Nanobody variants against acylphosphatase

The target is acylphosphatase from Hyphomicrobiales: MSDLLTIHVLIEGRVQGVGYRAWCADEAIARDLSGWVRNLKSGAVEAVFSGNKETVSDMLDAVWHGPRFARVRTVNELDVVEPSNGSFEIRDTA

The starting nanobody, numbered sequentially rather than by an antibody scheme, is: EVQLVESGGGLVQPGGSLRLSCAASGFLFFVWGMSWVRQAPGKGLEWVATINYSGTKIDYVDSVKGRFTISRDNAKKSLYLQMNSLRAEDTAVYYCAKGMDRNGNFESRGQGTLVTVSS

Backbone model:
Amino acid sequence: MSDLLTIHVLIEGRVQGVGYRAWCADEAIARDLSGWVRNLKSGAVEAVFSGNKETVSDMLDAVWHGPRFARVRTVNELDVVEPSNGSFEIRDTA
Amino acid sequence: EVQLVESGGGLVQPGGSLRLSCAASGFLFFVWGMSWVRQAPGKGLEWVATINYSGTKIDYVDSVKGRFTISRDNAKKSLYLQMNSLRAEDTAVYYCAKGMDRNGNFESRGQGTLVTVSS
Repeated sequence: MSDLLTIHVLIEGRVQGVGYRAWCADEAIARDLSGWVRNLKSGAVEAVFSGNKETVSDMLDAVWHGPRFARVRTVNELDVVEPSNGSFEIRDTA
Repeated sequence: EVQLVESGGGLVQPGGSLRLSCAASGFLFFVWGMSWVRQAPGKGLEWVATINYSGTKIDYVDSVKGRFTISRDNAKKSLYLQMNSLRAEDTAVYYCAKGMDRNGNFESRGQGTLVTVSS
């Protein structure tokens, strides 16, 4: 029986202006994950992934790499948030 | 606060063995891939091995394949590196790191443990 997981992360590094959000959304959708991704005015990317624990963990491995021109420095957990459902979204910059 | 504490390093003769341990805290260890990296005297950081969250995807730098084994115990929040058939060129400070990108900078790493392989 698979466990469900929701994880809220801050992704820092060279992660804006490199196609990160579009790449992230494509990868999450391909994995049938719910959640969202957005840029922050700080230069970071913020994301929430919800779904099967195994699938979320695979996505967490992928976010360290990112798209071709990204340079991820850190990926850190943020405060727990409510599980997402529905389609994975790209949200407005905050 | 993320903490990674390496131990098990020491002085060993060529051909010997050591087992390194890494105690993790401050994050959901069981969902993250982990790596061992090392830094030889006067050299940059070298990726050694990665293991995914479940232990089902493992990779090694070619120079250690067949000699080193990475493993993890999610219940104990611990990462391990069994090092056999040690060689002088394995002398380095070994670090436990969060993340699986072998080309990453591994900023999320501990203080390291020194392994010296010498006659």

All structures and outcomes here are computed predictions, plausible but not confirmed by measurement.

1. Consider F30->D in the binder's CDR1. Does it raise, lower, or preserve predicted binding? It raises it, and this becomes the working design. F30 rests against target K53, whereas D30 forms a salt bridge with it, so an acid probably suits this positively charged neighbor better than a hydrophobic ring does. Elsewhere, binder E107 gives up its salt bridge with target R73 and shifts onto T74.

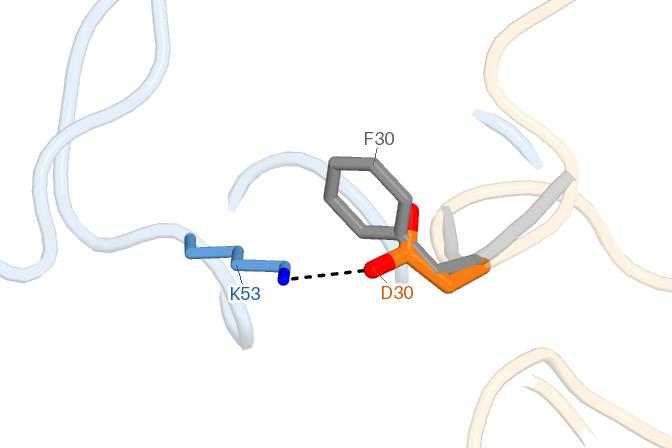
F30->D beside target K53, with the old side chain in gray, the new one in orange and the target in blue. Here and below, any dashes link polar atoms that lie close in one sampled model; the text counts only contacts that most of the models share.

2. How does predicted affinity respond to W32->P in CDR1? It falls sharply. W32 lies against target I7, V9, L60, V75 and E77 and hydrogen-bonds to E77, while proline only grazes D61 and E77. Binder L28 also loses its hold on E77. The small ring presumably leaves the hydrophobic patch uncovered, and it may distort the loop.

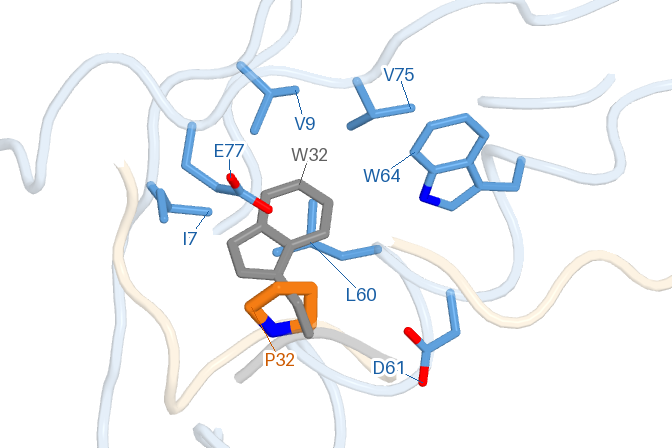
W32->P among target I7, V9, L60, W64, V75 and E77.

3. Is the effect of F106->N in CDR3 on predicted affinity positive, negative, or null? Strongly positive, and the change is kept. F106 hardly reaches target W64 and R73, but N106 settles against W64 as binder D101 leaves it. Next door, binder E107 returns from target T74 to R73, making both a salt bridge and a backbone-to-backbone hydrogen bond. The smaller residue seems to let the loop fit more closely along the target strand.

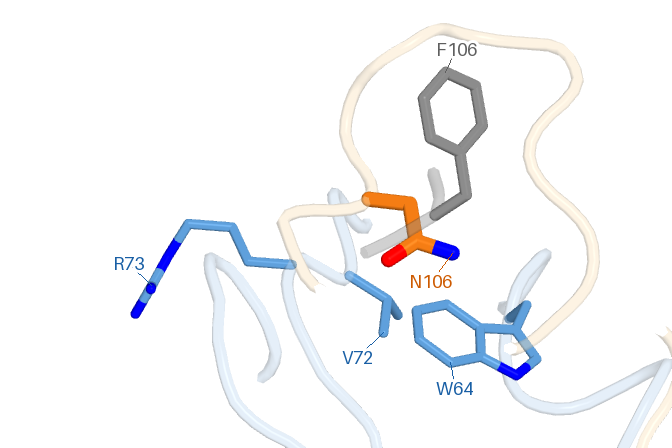
F106->N near target W64, V72 and R73.

4. Consider N106->H in CDR3. Does it raise, lower, or preserve modelled binding? It lowers it, so N106 stays. Histidine finds no lasting contact, binder D101 moves back onto target W64, and the backbone bond between binder E107 and target R73 disappears. As with phenylalanine, a ring here may keep the loop from seating.

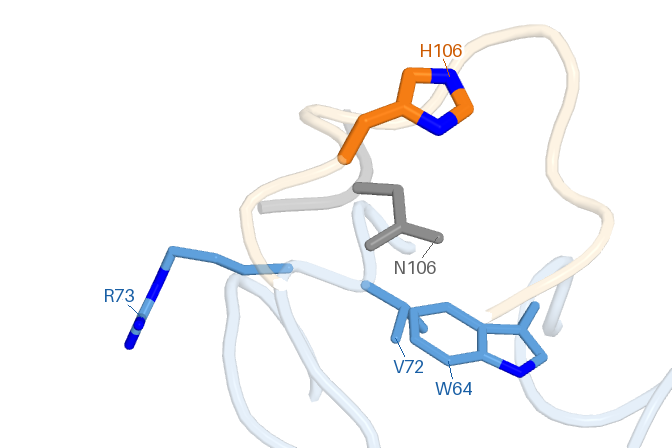
N106->H near target W64, V72 and R73.

5. What happens to predicted affinity with Y53->N in CDR2? It falls. The binder's tyrosine lies across E54 and S57 on a target helix, while asparagine offers only a hydrogen bond to S57. That bond apparently cannot make up for the ring's broad surface.

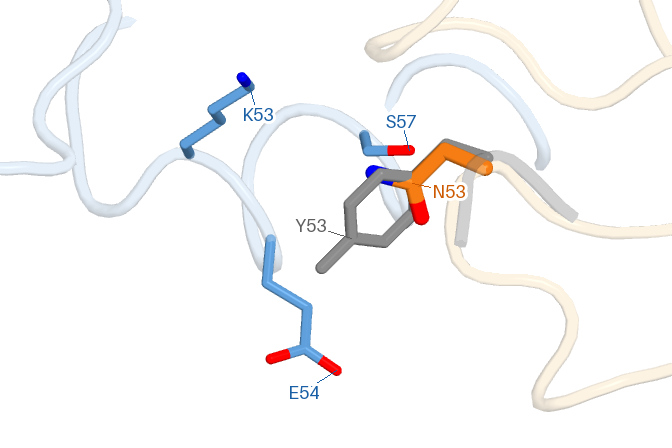
Binder Y53->N beside target K53, E54 and S57.

6. Is the computed effect of W32->N in CDR1 on affinity positive, negative, or null? Strongly negative. Asparagine still hydrogen-bonds to target E77 but loses the packing against I7, V9, L60 and V75. Binder V31 also loses its backbone bond to target S57. This suggests that much of tryptophan's value lies in its nonpolar bulk.

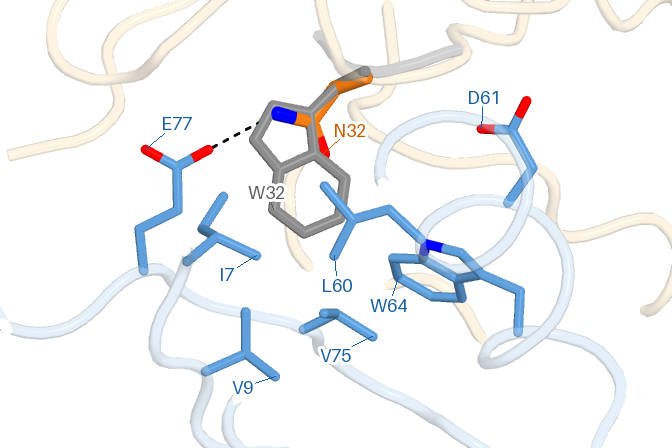
W32->N among target I7, V9, L60, W64, V75 and E77.

7. Consider N105->L in CDR3. Does it raise, lower, or preserve predicted binding? It roughly preserves it, and the working design keeps N105. Asparagine skims target R71, V72 and R73, whereas leucine leans on R71, and binder W32 gains contact with target W64. These additions appear too modest to matter.

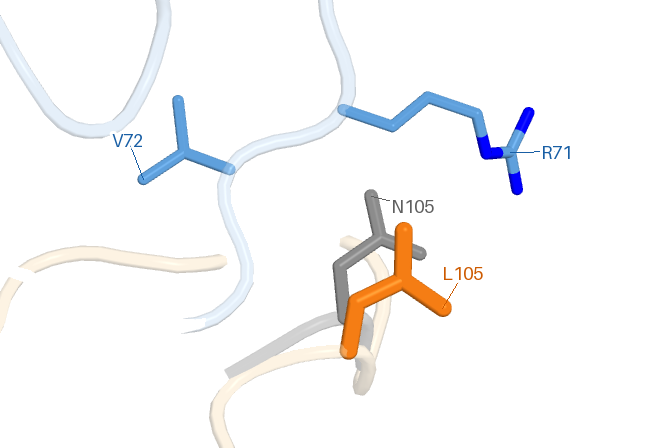
N105->L beside target R71 and V72.

8. How does predicted affinity respond to V31->Q in CDR1? It falls sharply. V31 sits against target L5, with its backbone hydrogen-bonded to target S57. The glutamine design cannot be placed reliably on the target, so there are no new contacts to compare. A longer, polar side chain may fit poorly beside the leucine.

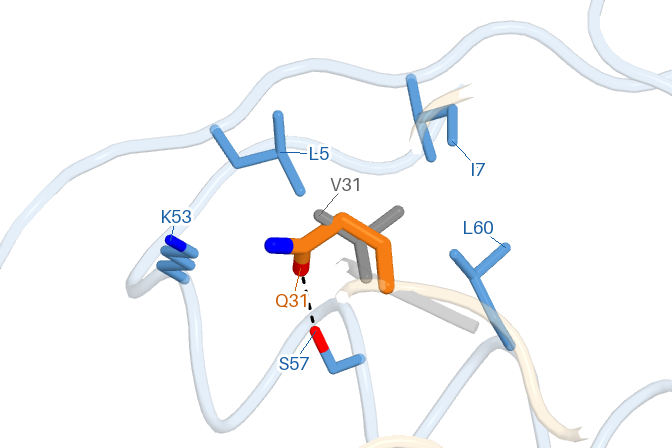
V31->Q with target L5, I7, K53, S57 and L60.

9. Is the effect of W32->L in CDR1 on expected affinity positive, negative, or null? Negative. Of tryptophan's partners on the target, leucine retains only L60, and the salt bridge from binder D30 to target K53 is also lost. Leucine has suitable hydrophobic chemistry but is probably too small to span the patch, and its side chain cannot hydrogen-bond to target E77.

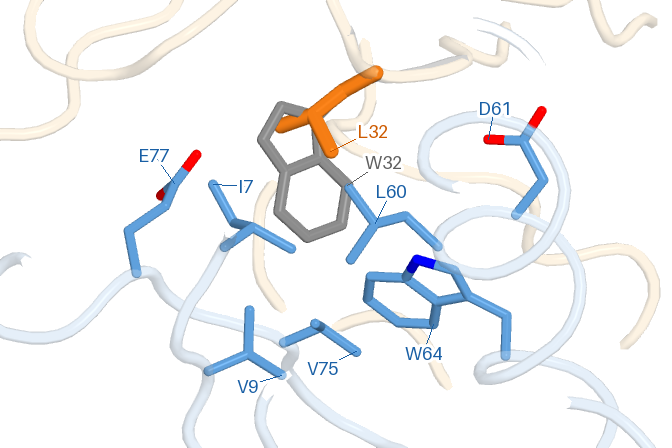
W32->L among target I7, V9, L60, W64, V75 and E77.

10. Consider W32->V in CDR1. Does it raise, lower, or preserve predicted binding? It lowers it, and W32 remains. Valine merely brushes target L60, D61 and E77, and binder D30 again parts from target K53. Valine and leucine cost less than asparagine, which hints that hydrophobic character helps even without tryptophan's reach.

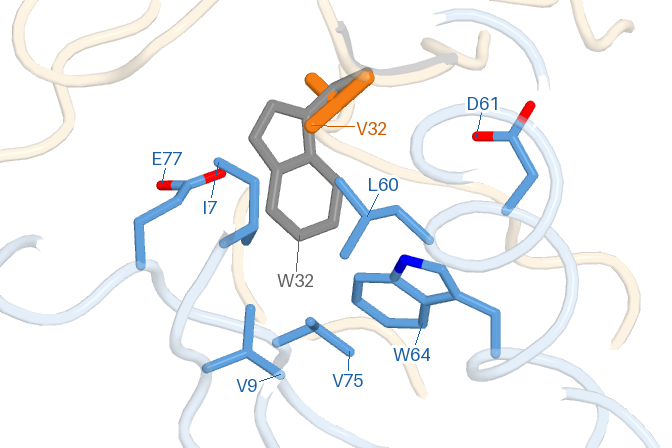
W32->V among target I7, V9, L60, D61, V75 and E77.

11. What happens to predicted affinity with G99->R in CDR3? It falls steeply. Glycine scarcely meets target W64, while arginine presses against both D61 and W64. In exchange, binder G33 and M100 lose their contacts with D61, and binder N106 loses W64. The long side chain seems to crowd out its neighbors.

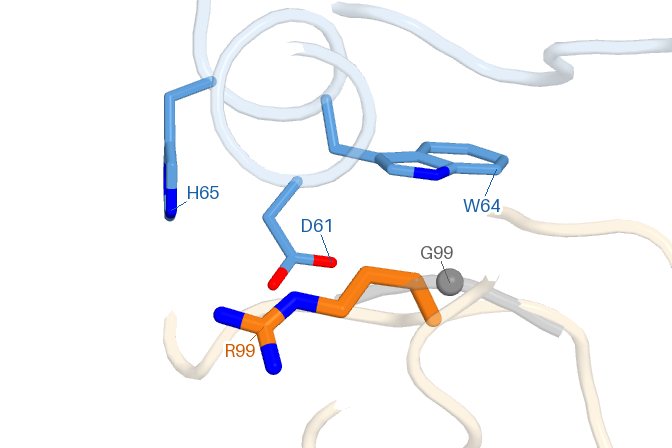
G99->R near target D61, W64 and H65.

12. Is the effect of N105->Y in CDR3 on predicted affinity positive, negative, or null? Positive, and Y105 joins the working design. Where asparagine only skims the target strand, tyrosine lies against R71 and hydrogen-bonds to it. Binder W32 also gains target W64, but it does so with L105 too, without benefit. An aromatic ring against the arginine is therefore the likelier cause.

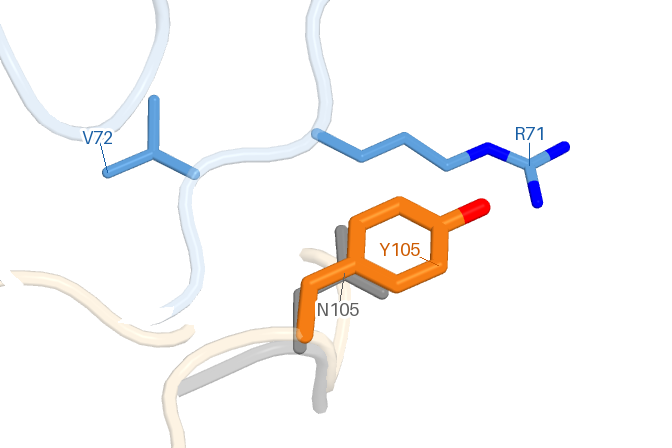
N105->Y beside target R71 and V72.

13. Consider E107->Q in CDR3. Does it raise, lower, or preserve modelled binding? It leaves it about the same, and E107 stays. Glutamine loses the salt bridge with target R73 but keeps the packing and the backbone hydrogen bond, suggesting that the charge adds little.

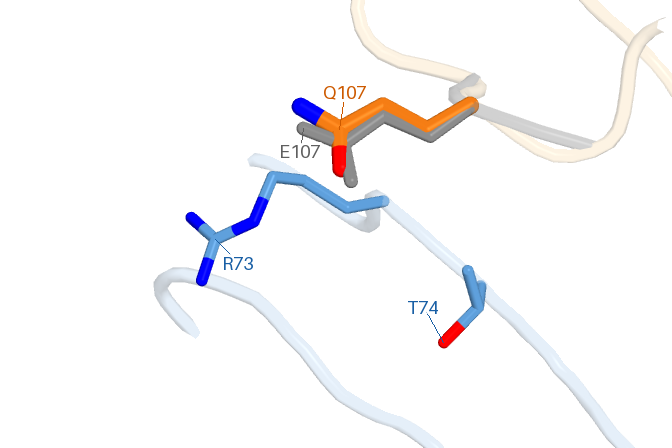
E107->Q beside target R73 and T74.

14. How does predicted affinity respond to D30->E in CDR1? It holds roughly steady, and D30 stays. The longer acid has no stable contact with target K53, and binder K98 loses a hydrogen bond to target N76. The earlier gain at this position may thus reflect general charge attraction, or removal of the phenyl ring, more than one particular salt bridge.

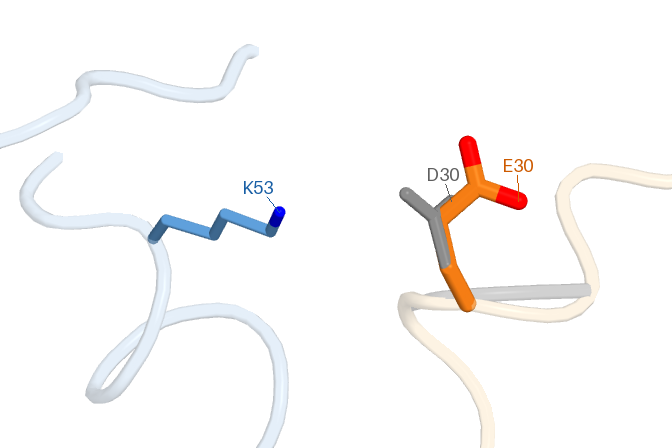
D30->E beside target K53.

15. With Y105 now in the binder, is the effect of G99->R on predicted affinity positive, negative, or null? Strongly negative. Arginine again meets target D61 and W64, this time adding a salt bridge to D61. However, binder V31 loses its backbone bond to target S57, and binder W32 and Y53 slip off target W64 and K53, respectively. Making room for arginine apparently costs more than the charge pair repays.

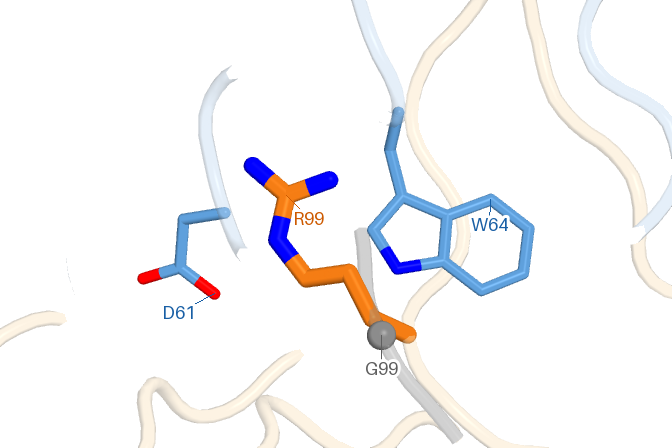
G99->R near target D61 and W64.

16. Consider Y105->W in CDR3. Does it raise, lower, or preserve predicted binding? It approximately preserves it, so Y105 is retained. Tryptophan rests on target R71 without tyrosine's hydrogen bond. Since it matches tyrosine while leucine only matches asparagine, the useful feature is probably an aromatic face against the arginine's flat, charged end.

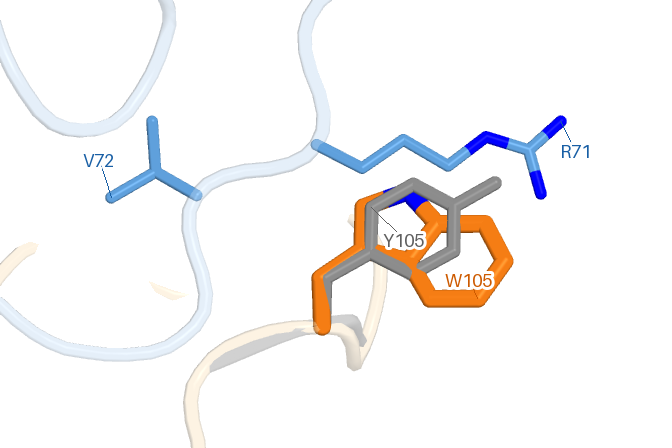
Y105->W beside target R71 and V72.

17. What happens to predicted affinity with F27->N in CDR1? It falls sharply, and F27 stays. Both residues make only glancing contact with target E77, so direct contacts do not explain the drop. Nearby, binder L28 loses its backbone bond to E77, and binder W32 loses target V9 and W64. F27 may support the loop's shape from within.

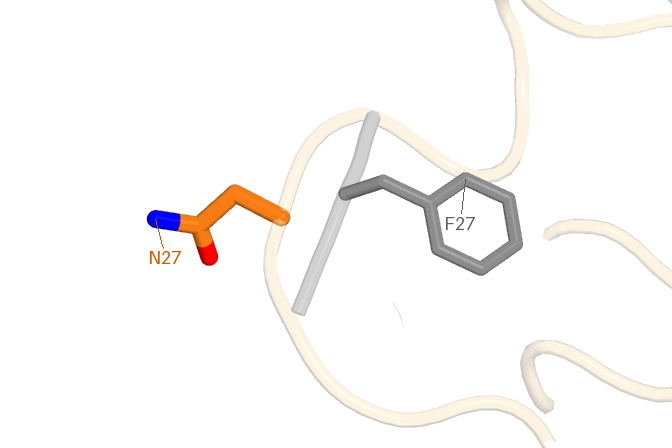
F27->N, with the old binder laid onto the new pose and no target residue close enough to draw.

The best design carries F30->D + N105->Y + F106->N and is predicted to bind far better than the start: EVQLVESGGGLVQPGGSLRLSCAASGFLFDVWGMSWVRQAPGKGLEWVATINYSGTKIDYVDSVKGRFTISRDNAKKSLYLQMNSLRAEDTAVYYCAKGMDRNGYNESRGQGTLVTVSS

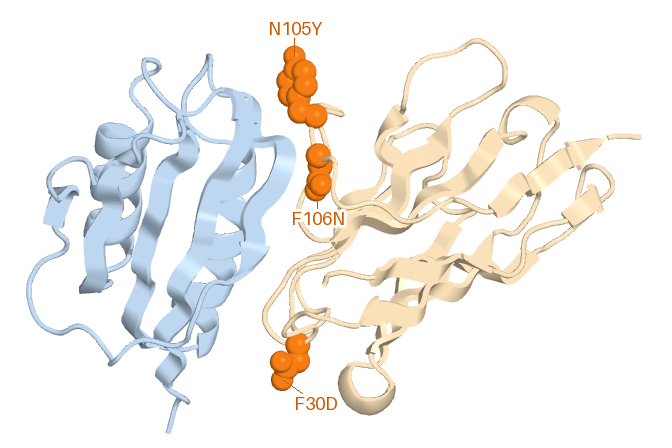
The final complex, with the target in pale blue, the binder in pale orange and the side chains changed from the start as orange spheres.

For this target, the predictions favor a CDR1 built around W32, whose large ring covers target I7, V9, L60, W64 and V75 and hydrogen-bonds to E77. Around it they favor a compact, nonpolar V31 against target L5, an acid at position 30 near target K53, and F27 as a likely support for the loop. In CDR2, they prefer the ring of Y53 along the target helix.

In CDR3, the predictions favor glycine at 99, an aromatic residue at 105 against target R71, and asparagine at 106 against target W64. Either glutamate or glutamine serves at 107, where the backbone pairs with target R73. They argue against smaller side chains at binder position 32, polar amides at 27, 31 or 53, rings at 106, and arginine at 99, whose new contacts come at the expense of existing ones.